# Fitting a nanobody to a DUF2019 protein

The site on this target, a DUF2019 domain-containing protein from Cohnella faecalis, poses a problem of mixed chemistry. Its helices and loops put hydrophobic side chains next to charges and exposed backbone groups. A binder has to cover the greasy parts while compensating any polar group it takes away from water.

Target sequence: MRVIGADTLELVQKQINDFIDAAIQHGECTEIGNSKLGNKFYKKIMMSSEVIKSSEKGKEVFLELMKHPNISVRLWSASFAYQNNPIEAEQVLQDIIGIKKSLVSFTAEITLNELKSGRLLM

Starting nanobody: QVQLVESGGGLVQPGGSLRLSCVDSRSIIGFYITNWYRQAPGKERELVAALAPNGSTRYADSVKGRFTISRDNAKNTVYLQMRDLKPEDTAVYYCNLMDFNGRYIDPWGQGTQVTVSS

Backbone model:
């Protein structure tokens, strides 16, 4: 039985790519209020994150994606990384919150508050 | 189906005031982020203001200091109070609900027209 093979690594990498794309597009949809398309990408984010989280390197994937140039990718990644790496994830969310004129940065403020209170688990 | 109804638009002179209402028939408005967006003819929809359940607010720079978003939970209503209106505020205004992860709860409604003209 193969535990780690080229097929398994390829599947996880595909999910990482899908996560990045969906997070970018979700952030764009949020800024202009495209609710139908935004919810489609929300679903893709949640589906891809489940595969990433269950992989051997899933925690490291989200930590690395917290450095991504796109603020929505950083927001989602920090949210998924918070439980295991709260100090690092909080710093990323605080940096995003400082970006004014963005609904994504506003949701980051609310997301951080819910994570710190324990009402939101990712 | 649309469960939020926008109202309160109309025709006003520059410098005038209007108060828009976003009424929720489900009594859930206090549990979600309420967003007001607007769309002017020929332009993309843009965020105007947002109000979170904890009372935090966000405003577009173009309306900051002139518009105020607030909530009356007893009436299941979020208001957008608009003061010192300008011709560039002319648009259809829409509200919707969004959870903390950016998932929209409702489709768009018909909106309410605001026209600022001398």
């Amino acid at each position: 039985m193969r535990v780690i093979g080229a097929d398994t690594l390829e599947l996880v990498q595909k999910q990482i790519n899908d996560f990045i794309d969906a997070a970018i597009q979700h952030g764009e949809c949020t800024e202009i209020g495209n609710s139908k398309l935004g919810n489609k990408f929300y679903k893709k984010i949640m589906m891809s994150s489940e595969v990433i989280k269950s992989s051997e390197k899933g925690k490291e994937v989200f930590l690395e994606l917290m450095k991504h140039p796109n603020i929505s990718v950083r927001l989602w990644s920090a949210s998924f990384a918070y439980q295991n790496n709260p100090i690092e994830a909080e710093q990323v969310l605080q940096d995003i919150i400082g970006i004014k004129k963005s609904l994504v940065s506003f949701t980051a403020e609310i997301t951080l508050n819910e994570l710190k209170s324990g009402r939101l688990l990712m | 189906q649309v469960q939020l109804v926008e109202s309160g638009g109309g025709l006003v002179q520059p410098g005038g005031s209007l108060r828009l209402s976003c009424v929720d028939s489900r009594s859930i408005i206090g549990f979600y982020i309420t967003n007001w967006y607007r769309q002017a003819p020929g332009k993309e929809r843009e965020l105007v203001a947002a109000l979170a359940p904890n009372g935090s607010t966000r405003y577009a720079d173009s309306v900051k200091g002139r518009f105020t978003i607030s909530r009356d939970n007893a009436k299941n209503t979020v208001y957008l109070q608009m003061r010192d209106l300008k011709p560039e505020d002319t648009a259809v205004y829409y509200c919707n609900l969004m959870d903390f992860n950016g998932r929209y709860i409702d489709p768009w409604g018909q909106g309410t027209q605001v026209t600022v003209s001398s």

All structures and binding effects here come from computation, not from experiment. Each mutant is built on and compared with the best design so far, called the template. Numbering runs sequentially along each chain rather than by an antibody scheme, and residues belong to the nanobody unless marked as the target's.

## 1. R103I and Y104L

In CDR3, R103 lies against target Y42. Y104 covers target G33 and S35, hydrogen bonds to the backbone of target T30, and bonds through its own backbone to target N39. The double mutant is inferior by the score. Both replacements keep their packing partners, and I33 and F100 gain contacts with target F106 and L120, respectively. Losing the hydrogen bonds at 104 may be the cost, though either mutation could contribute.

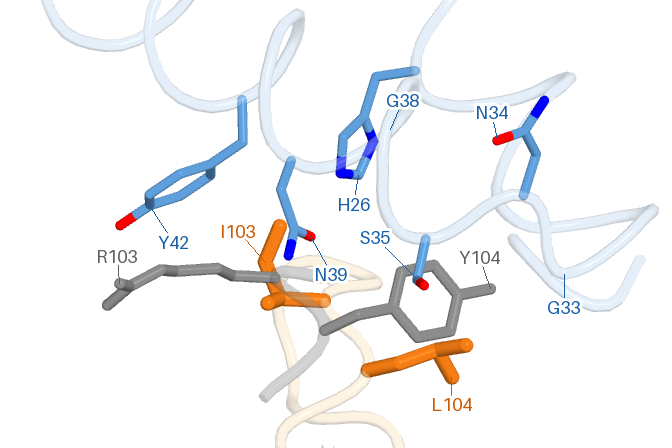
R103I and Y104L, with old side chains in gray, new ones in orange, and target residues including G33, S35, N39 and Y42 in blue. In every panel, a dashed line is a polar contact in that particular model; only those that persist from model to model count as bonds in the text.

## 2. Y104L

Here leucine replaces the tyrosine that contacts target T30, G33, S35 and N39, while R103 stays. This is predicted to be strongly deleterious. The model cannot place the nanobody reliably, so there are no new contacts to read. Leucine may be a poor substitute for a flat ring on this stretch of target.

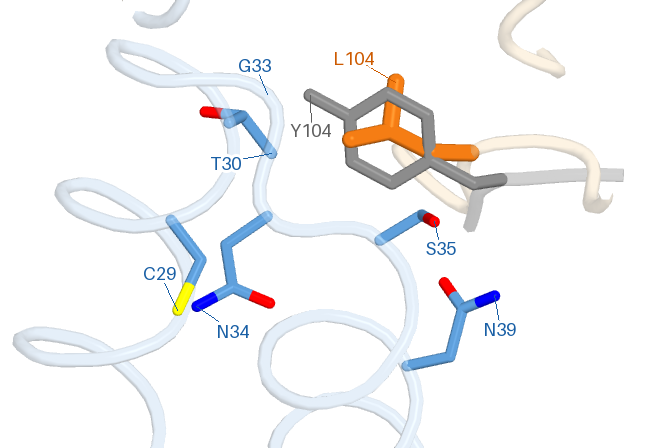
Y104L near target T30, G33, S35 and N39.

## 3. F100N

F100 in CDR3 rests on target I110 and E114, with its backbone hydrogen bonded to target T111. Asparagine is predicted to stabilize the complex, and F100N enters the template. N100 gives up target I110 but keeps the backbone bond and adds a hydrogen bond to target E114. An amide probably suits that carboxylate better than a phenyl ring does. Elsewhere, E44 reaches target I32 and M98 leaves target L103.

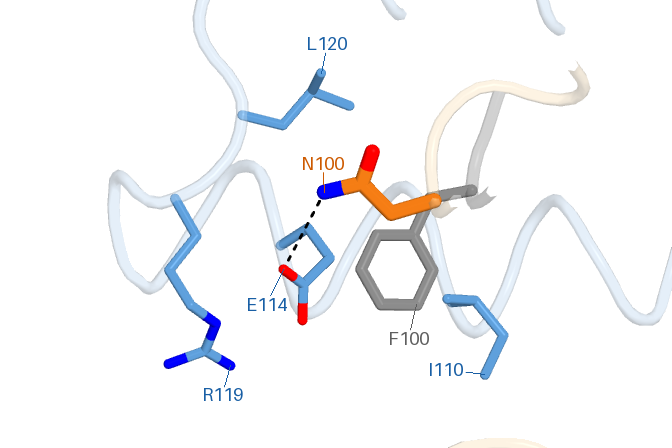
F100N beside target I110, E114, R119 and L120.

## 4. G102E and R103Y

The backbone of G102 in CDR3 hydrogen bonds to target H26, and R103 contacts target Y42. By the model, this mutant is less likely to bind. E102 keeps the bond and adds another to target T107, while Y103 touches target N39 and Y42. However, N100 loses its backbone bond to target T111, and packing on target I32 and G33 is reduced. The added bulk may shift the loop, but neither mutation is tested alone.

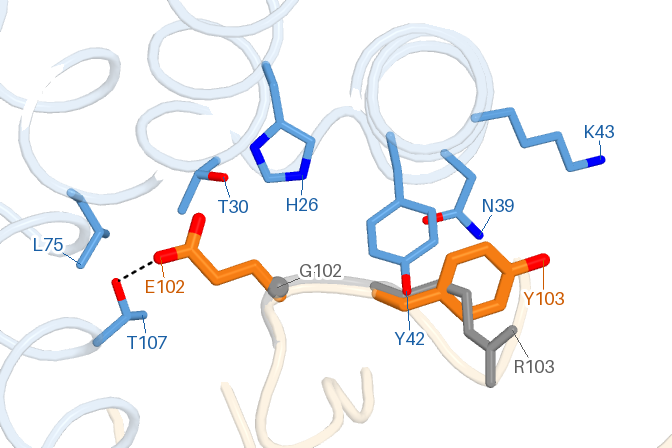
G102E and R103Y with target H26, N39, Y42 and T107.

## 5. R103K

Lysine replaces the arginine lying on target Y42, preserving the positive charge. The mutation is predicted to be neutral, so the template keeps R103. K103 meets the same tyrosine, which suggests that this contact does not need the guanidinium group.

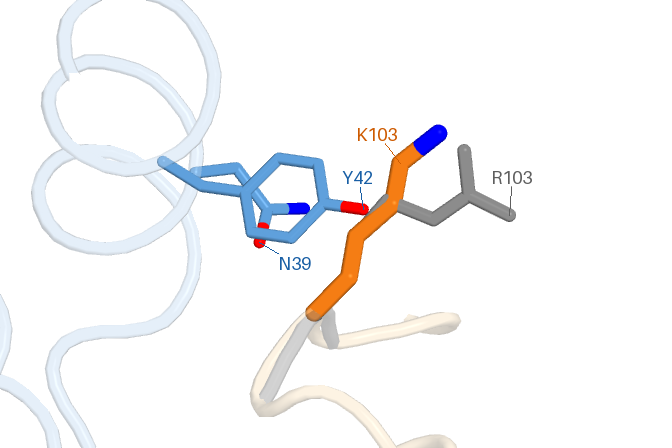
R103K next to target N39 and Y42.

## 6. A50F

A50 in CDR2 puts its methyl group against target F106. Phenylalanine here is predicted to destabilize the complex. The ring reaches target S102 and L103 as well as F106, but R58 loses its bond to the target S102 backbone and E44 leaves target I32. A likely reading is that the ring crowds an already close fit.

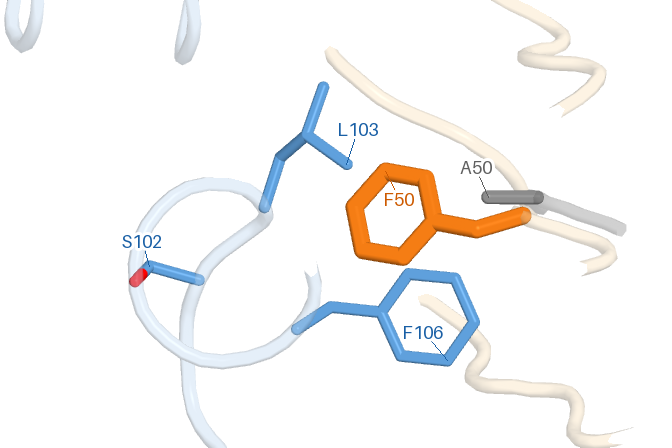
A50F facing target S102, L103 and F106.

## 7. P107D

P107, at the end of CDR3, only grazes target S35. By the score, the aspartate mutant is level with the template, and it is not kept. D107 merely brushes target S35 and K36, apparently too loosely to profit from the lysine's opposite charge.

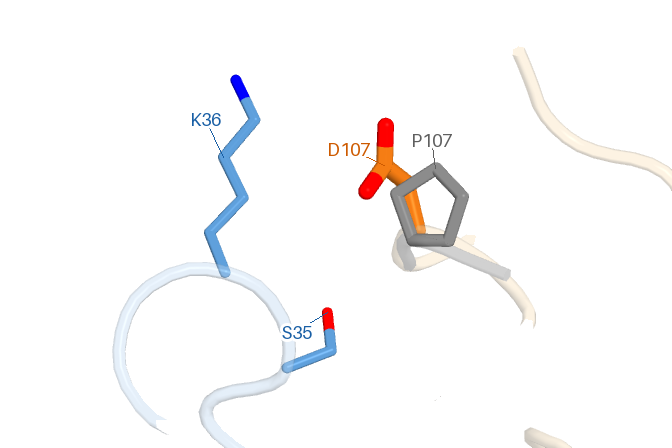
P107D near target S35 and K36.

## 8. R103S and Y104F

These mutations shorten the side chain on target Y42 and remove the hydroxyl from Y104, which bonds to the target T30 backbone. Together they are predicted to be deleterious. S103 trades target Y42 for a hydrogen bond to target N39. F104 lies on target T30, G33 and S35 and keeps its backbone bond to target N39. M98 regains target L103, but N101 loses target W76 and M122. A looser fit around target Y42 is a plausible cause, although the pair cannot be separated here.

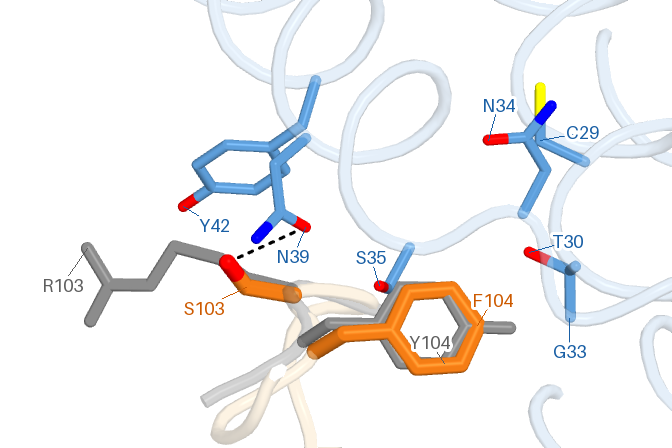
R103S and Y104F with target T30, G33, S35, N39 and Y42.

## 9. P107H

Histidine now replaces the proline that skims target S35. The model finds binding about equally likely, and the template stays. H107 makes no lasting contact, and N101 slips off target Y42. Position 107 seems too peripheral to matter much.

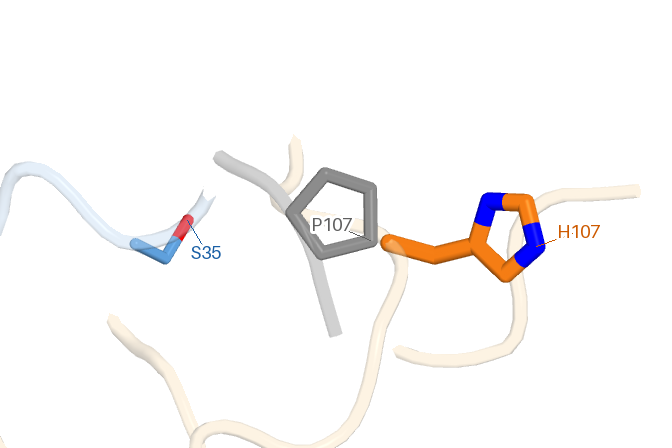
P107H beside target S35.

## 10. N101Y

N101 in CDR3 nestles among target Y42, W76, L120 and M122. By the score, tyrosine is inferior. It keeps these neighbors except for target W76. Although M98 regains target L103, N100 loses its hydrogen bond to target E114, I33 leaves target I110, and E44 leaves target I32. The surroundings are hydrophobic, but the ring may be too large to sit where asparagine does.

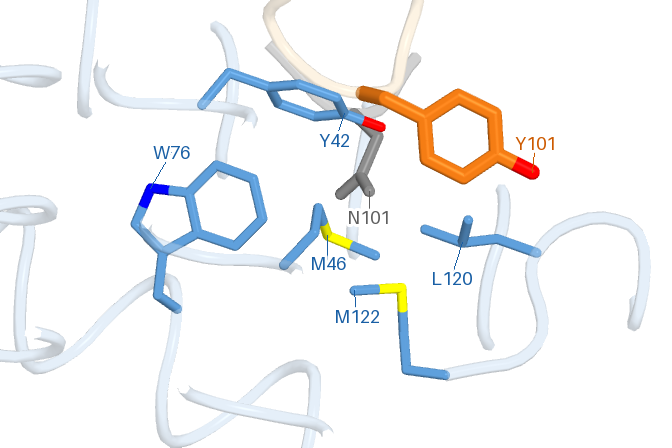
N101Y among target Y42, M46, W76, L120 and M122.

## 11. Y104L

Leucine again replaces the tyrosine contacting target T30, G33, S35 and N39, this time with N100 in the template. The mutation is predicted to destabilize the complex. L104 retains the contacts with target G33, S35 and N39 but no longer reaches target T30. M98 picks up target L103, while N100 loses its backbone bond to target T111. Leucine probably cannot span the surface that the ring covers.

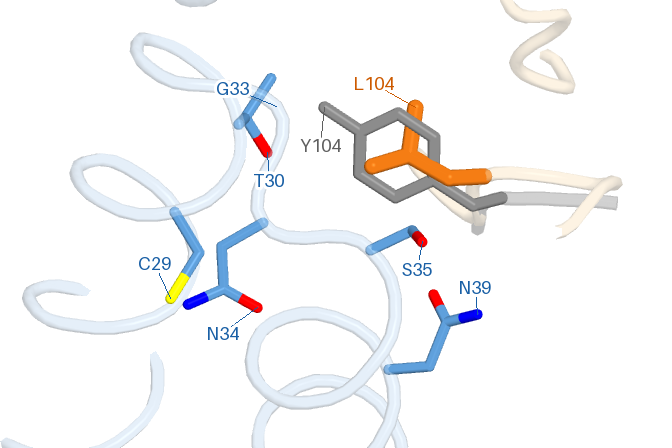
Y104L alongside target T30, G33, S35 and N39.

## 12. N35V

N35 in CDR1 hardly reaches target L103. With valine, the nanobody is more likely to bind, by the model, and N35V is carried forward. V35 packs against that leucine, although Y104 loses contact with target G33. Placing a compact nonpolar group beside the leucine probably avoids the cost of burying an amide.

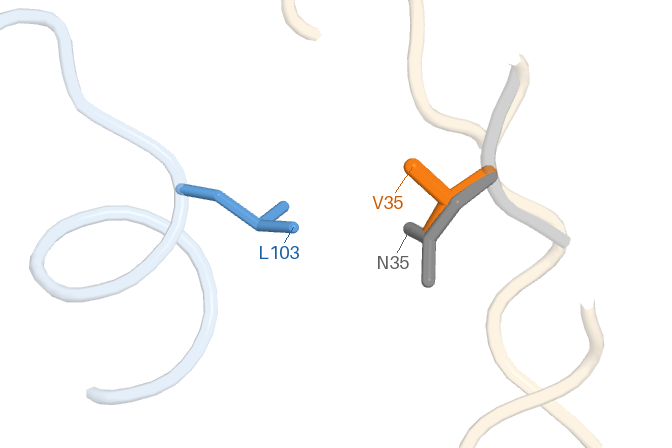
N35V facing target L103.

## 13. R103K and Y104F

In this template, R103 rests on target Y42, while Y104 touches target S35 and hydrogen bonds with target T30 and N39. The pair is predicted to be beneficial, and both mutations join the template. K103 stays on target Y42. F104 gives up the bond to target T30 but packs across target T30, G33 and S35, keeping its backbone bond to target N39.

The hydroxyl is therefore dispensable in this setting. The neutral result for R103K in mutant 5 hints at a role for the phenyl ring's packing, but that template was different, so the credit belongs to the pair.

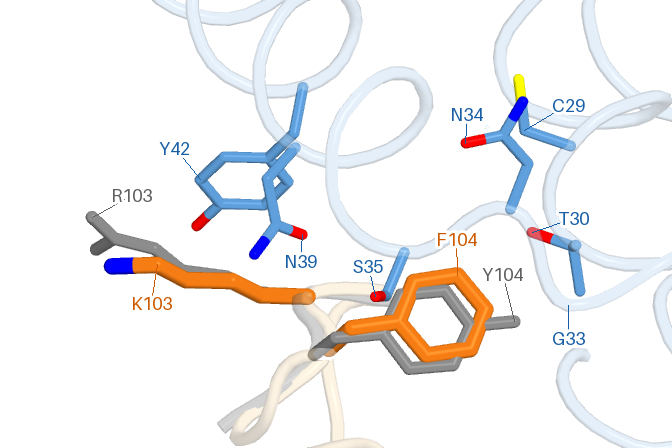
R103K and Y104F with target T30, G33, S35, N39 and Y42.

## 14. I33A and R58Q

I33 in CDR1 contacts target I110. R58 in CDR2 lies against target F106 and the like-charged target K100, and hydrogen bonds to target S105 and the target S102 backbone. The score rates this mutant inferior. A33 scarcely reaches the target. Q58 keeps target S102 and F106 but loses target S105 and K100. S56 also leaves target F106, while W108 gains a bond to target S35. The combined losses seem to outweigh any relief of charge repulsion.

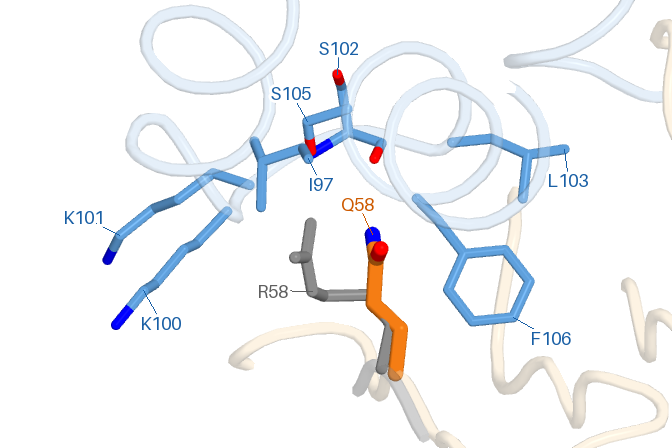
R58Q near target K100, S102, S105 and F106.

## 15. A50L and F104S

A50 sits against target F106, and F104 covers target T30, G33 and S35. Changing both is predicted to destabilize the complex severely. No dependable binding arrangement emerges, so contacts cannot explain the result. Crowding at 50 and loss of the ring at 104 would each fit the earlier mutants.

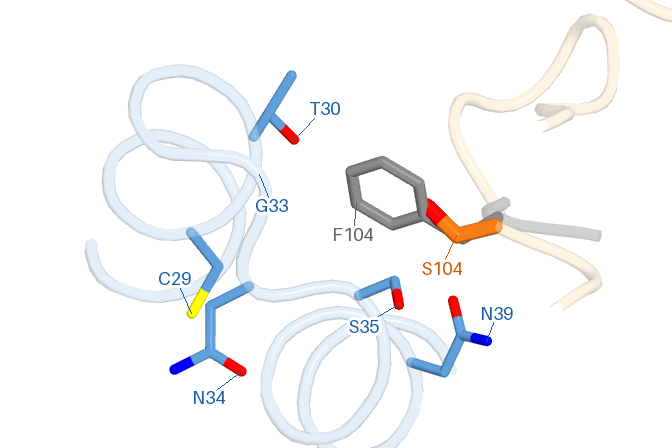
F104S beside target T30, G33, S35 and N39.

## 16. N101W

N101 now hydrogen bonds to target Y42 as well as packing among target Y42, W76, L120 and M122. The tryptophan mutant is far less likely to bind, by the model. W101 keeps only the packing on target Y42 and L120. N100 gains target I110 but loses its hydrogen bond to target E114, as it does with N101Y. Both results suggest that a large ring at 101 displaces this part of the loop.

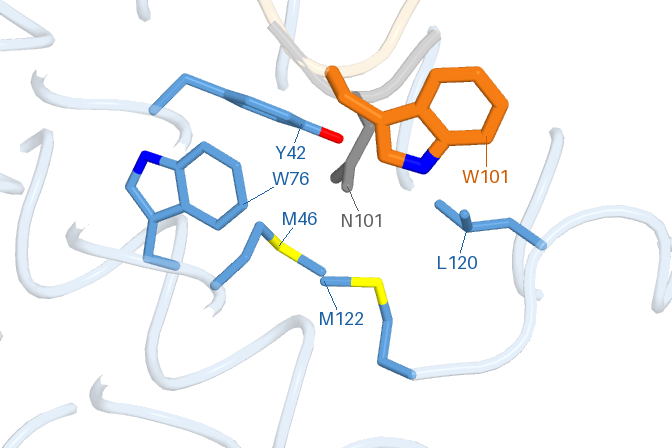
N101W among target Y42, M46, W76, L120 and M122.

## 17. T57W

T57 in CDR2 makes only glancing contact with target F106. Tryptophan is predicted to be neutral and is not adopted. Despite its size, W57 engages that residue no better, probably because the side chain points away from the interface.

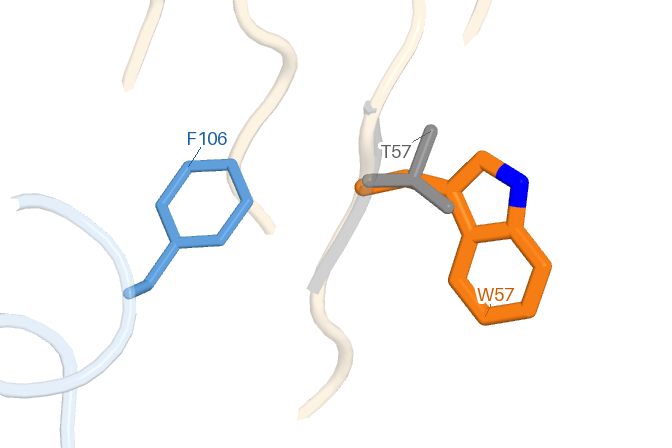
T57W near target F106.

## What this target wants from a binder

The best design is mutant 13, which carries N35V, F100N, R103K and Y104F. It is far superior to the starting nanobody by the score, and its interface is predicted with confidence.

Final sequence: QVQLVESGGGLVQPGGSLRLSCVDSRSIIGFYITVWYRQAPGKERELVAALAPNGSTRYADSVKGRFTISRDNAKNTVYLQMRDLKPEDTAVYYCNLMDNNGKFIDPWGQGTQVTVSS

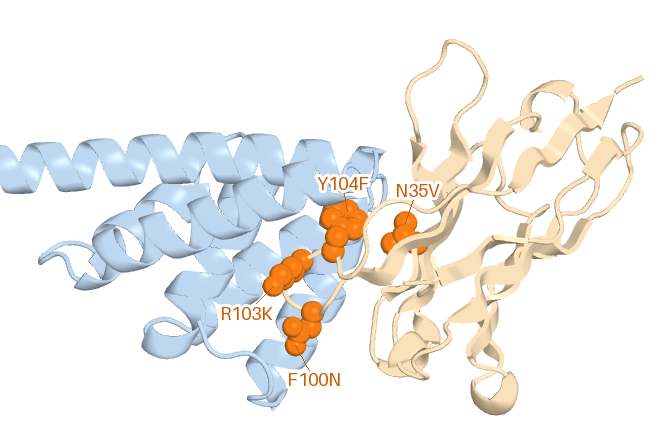
The final complex, with the target in pale blue, the nanobody in pale orange, and side chains that differ from the start as orange spheres.

The predictions favor compact nonpolar side chains over the hydrophobic patch formed by target L103, F106 and I110. V35, L47 and M98 meet the leucine, A50 and A52 the phenylalanine, and I33 the isoleucine. At the rim, S56 hydrogen bonds to target E109, and R58 to target S102 and S105. Framework residues Y37, R45 and W108 hold the target backbone at T30 and G33, though no mutant tests them.

In CDR3, the model prefers a polar partner for target E114 at position 100 and a small residue such as asparagine at 101. It also favors an aromatic ring at 104, lying over target T30, G33 and S35. Every template keeps glycine at 102, bonded to target H26, and lysine or arginine at 103 against target Y42, but other residues at those positions appear only in double mutants.

The predictions argue against bulk at 50, large rings at 101, and removing the ring at 104, while the mutations tried at 57 and 107 make little difference. In the model, a larger side chain that adds contacts can still do harm when its neighbors lose their hydrogen bonds.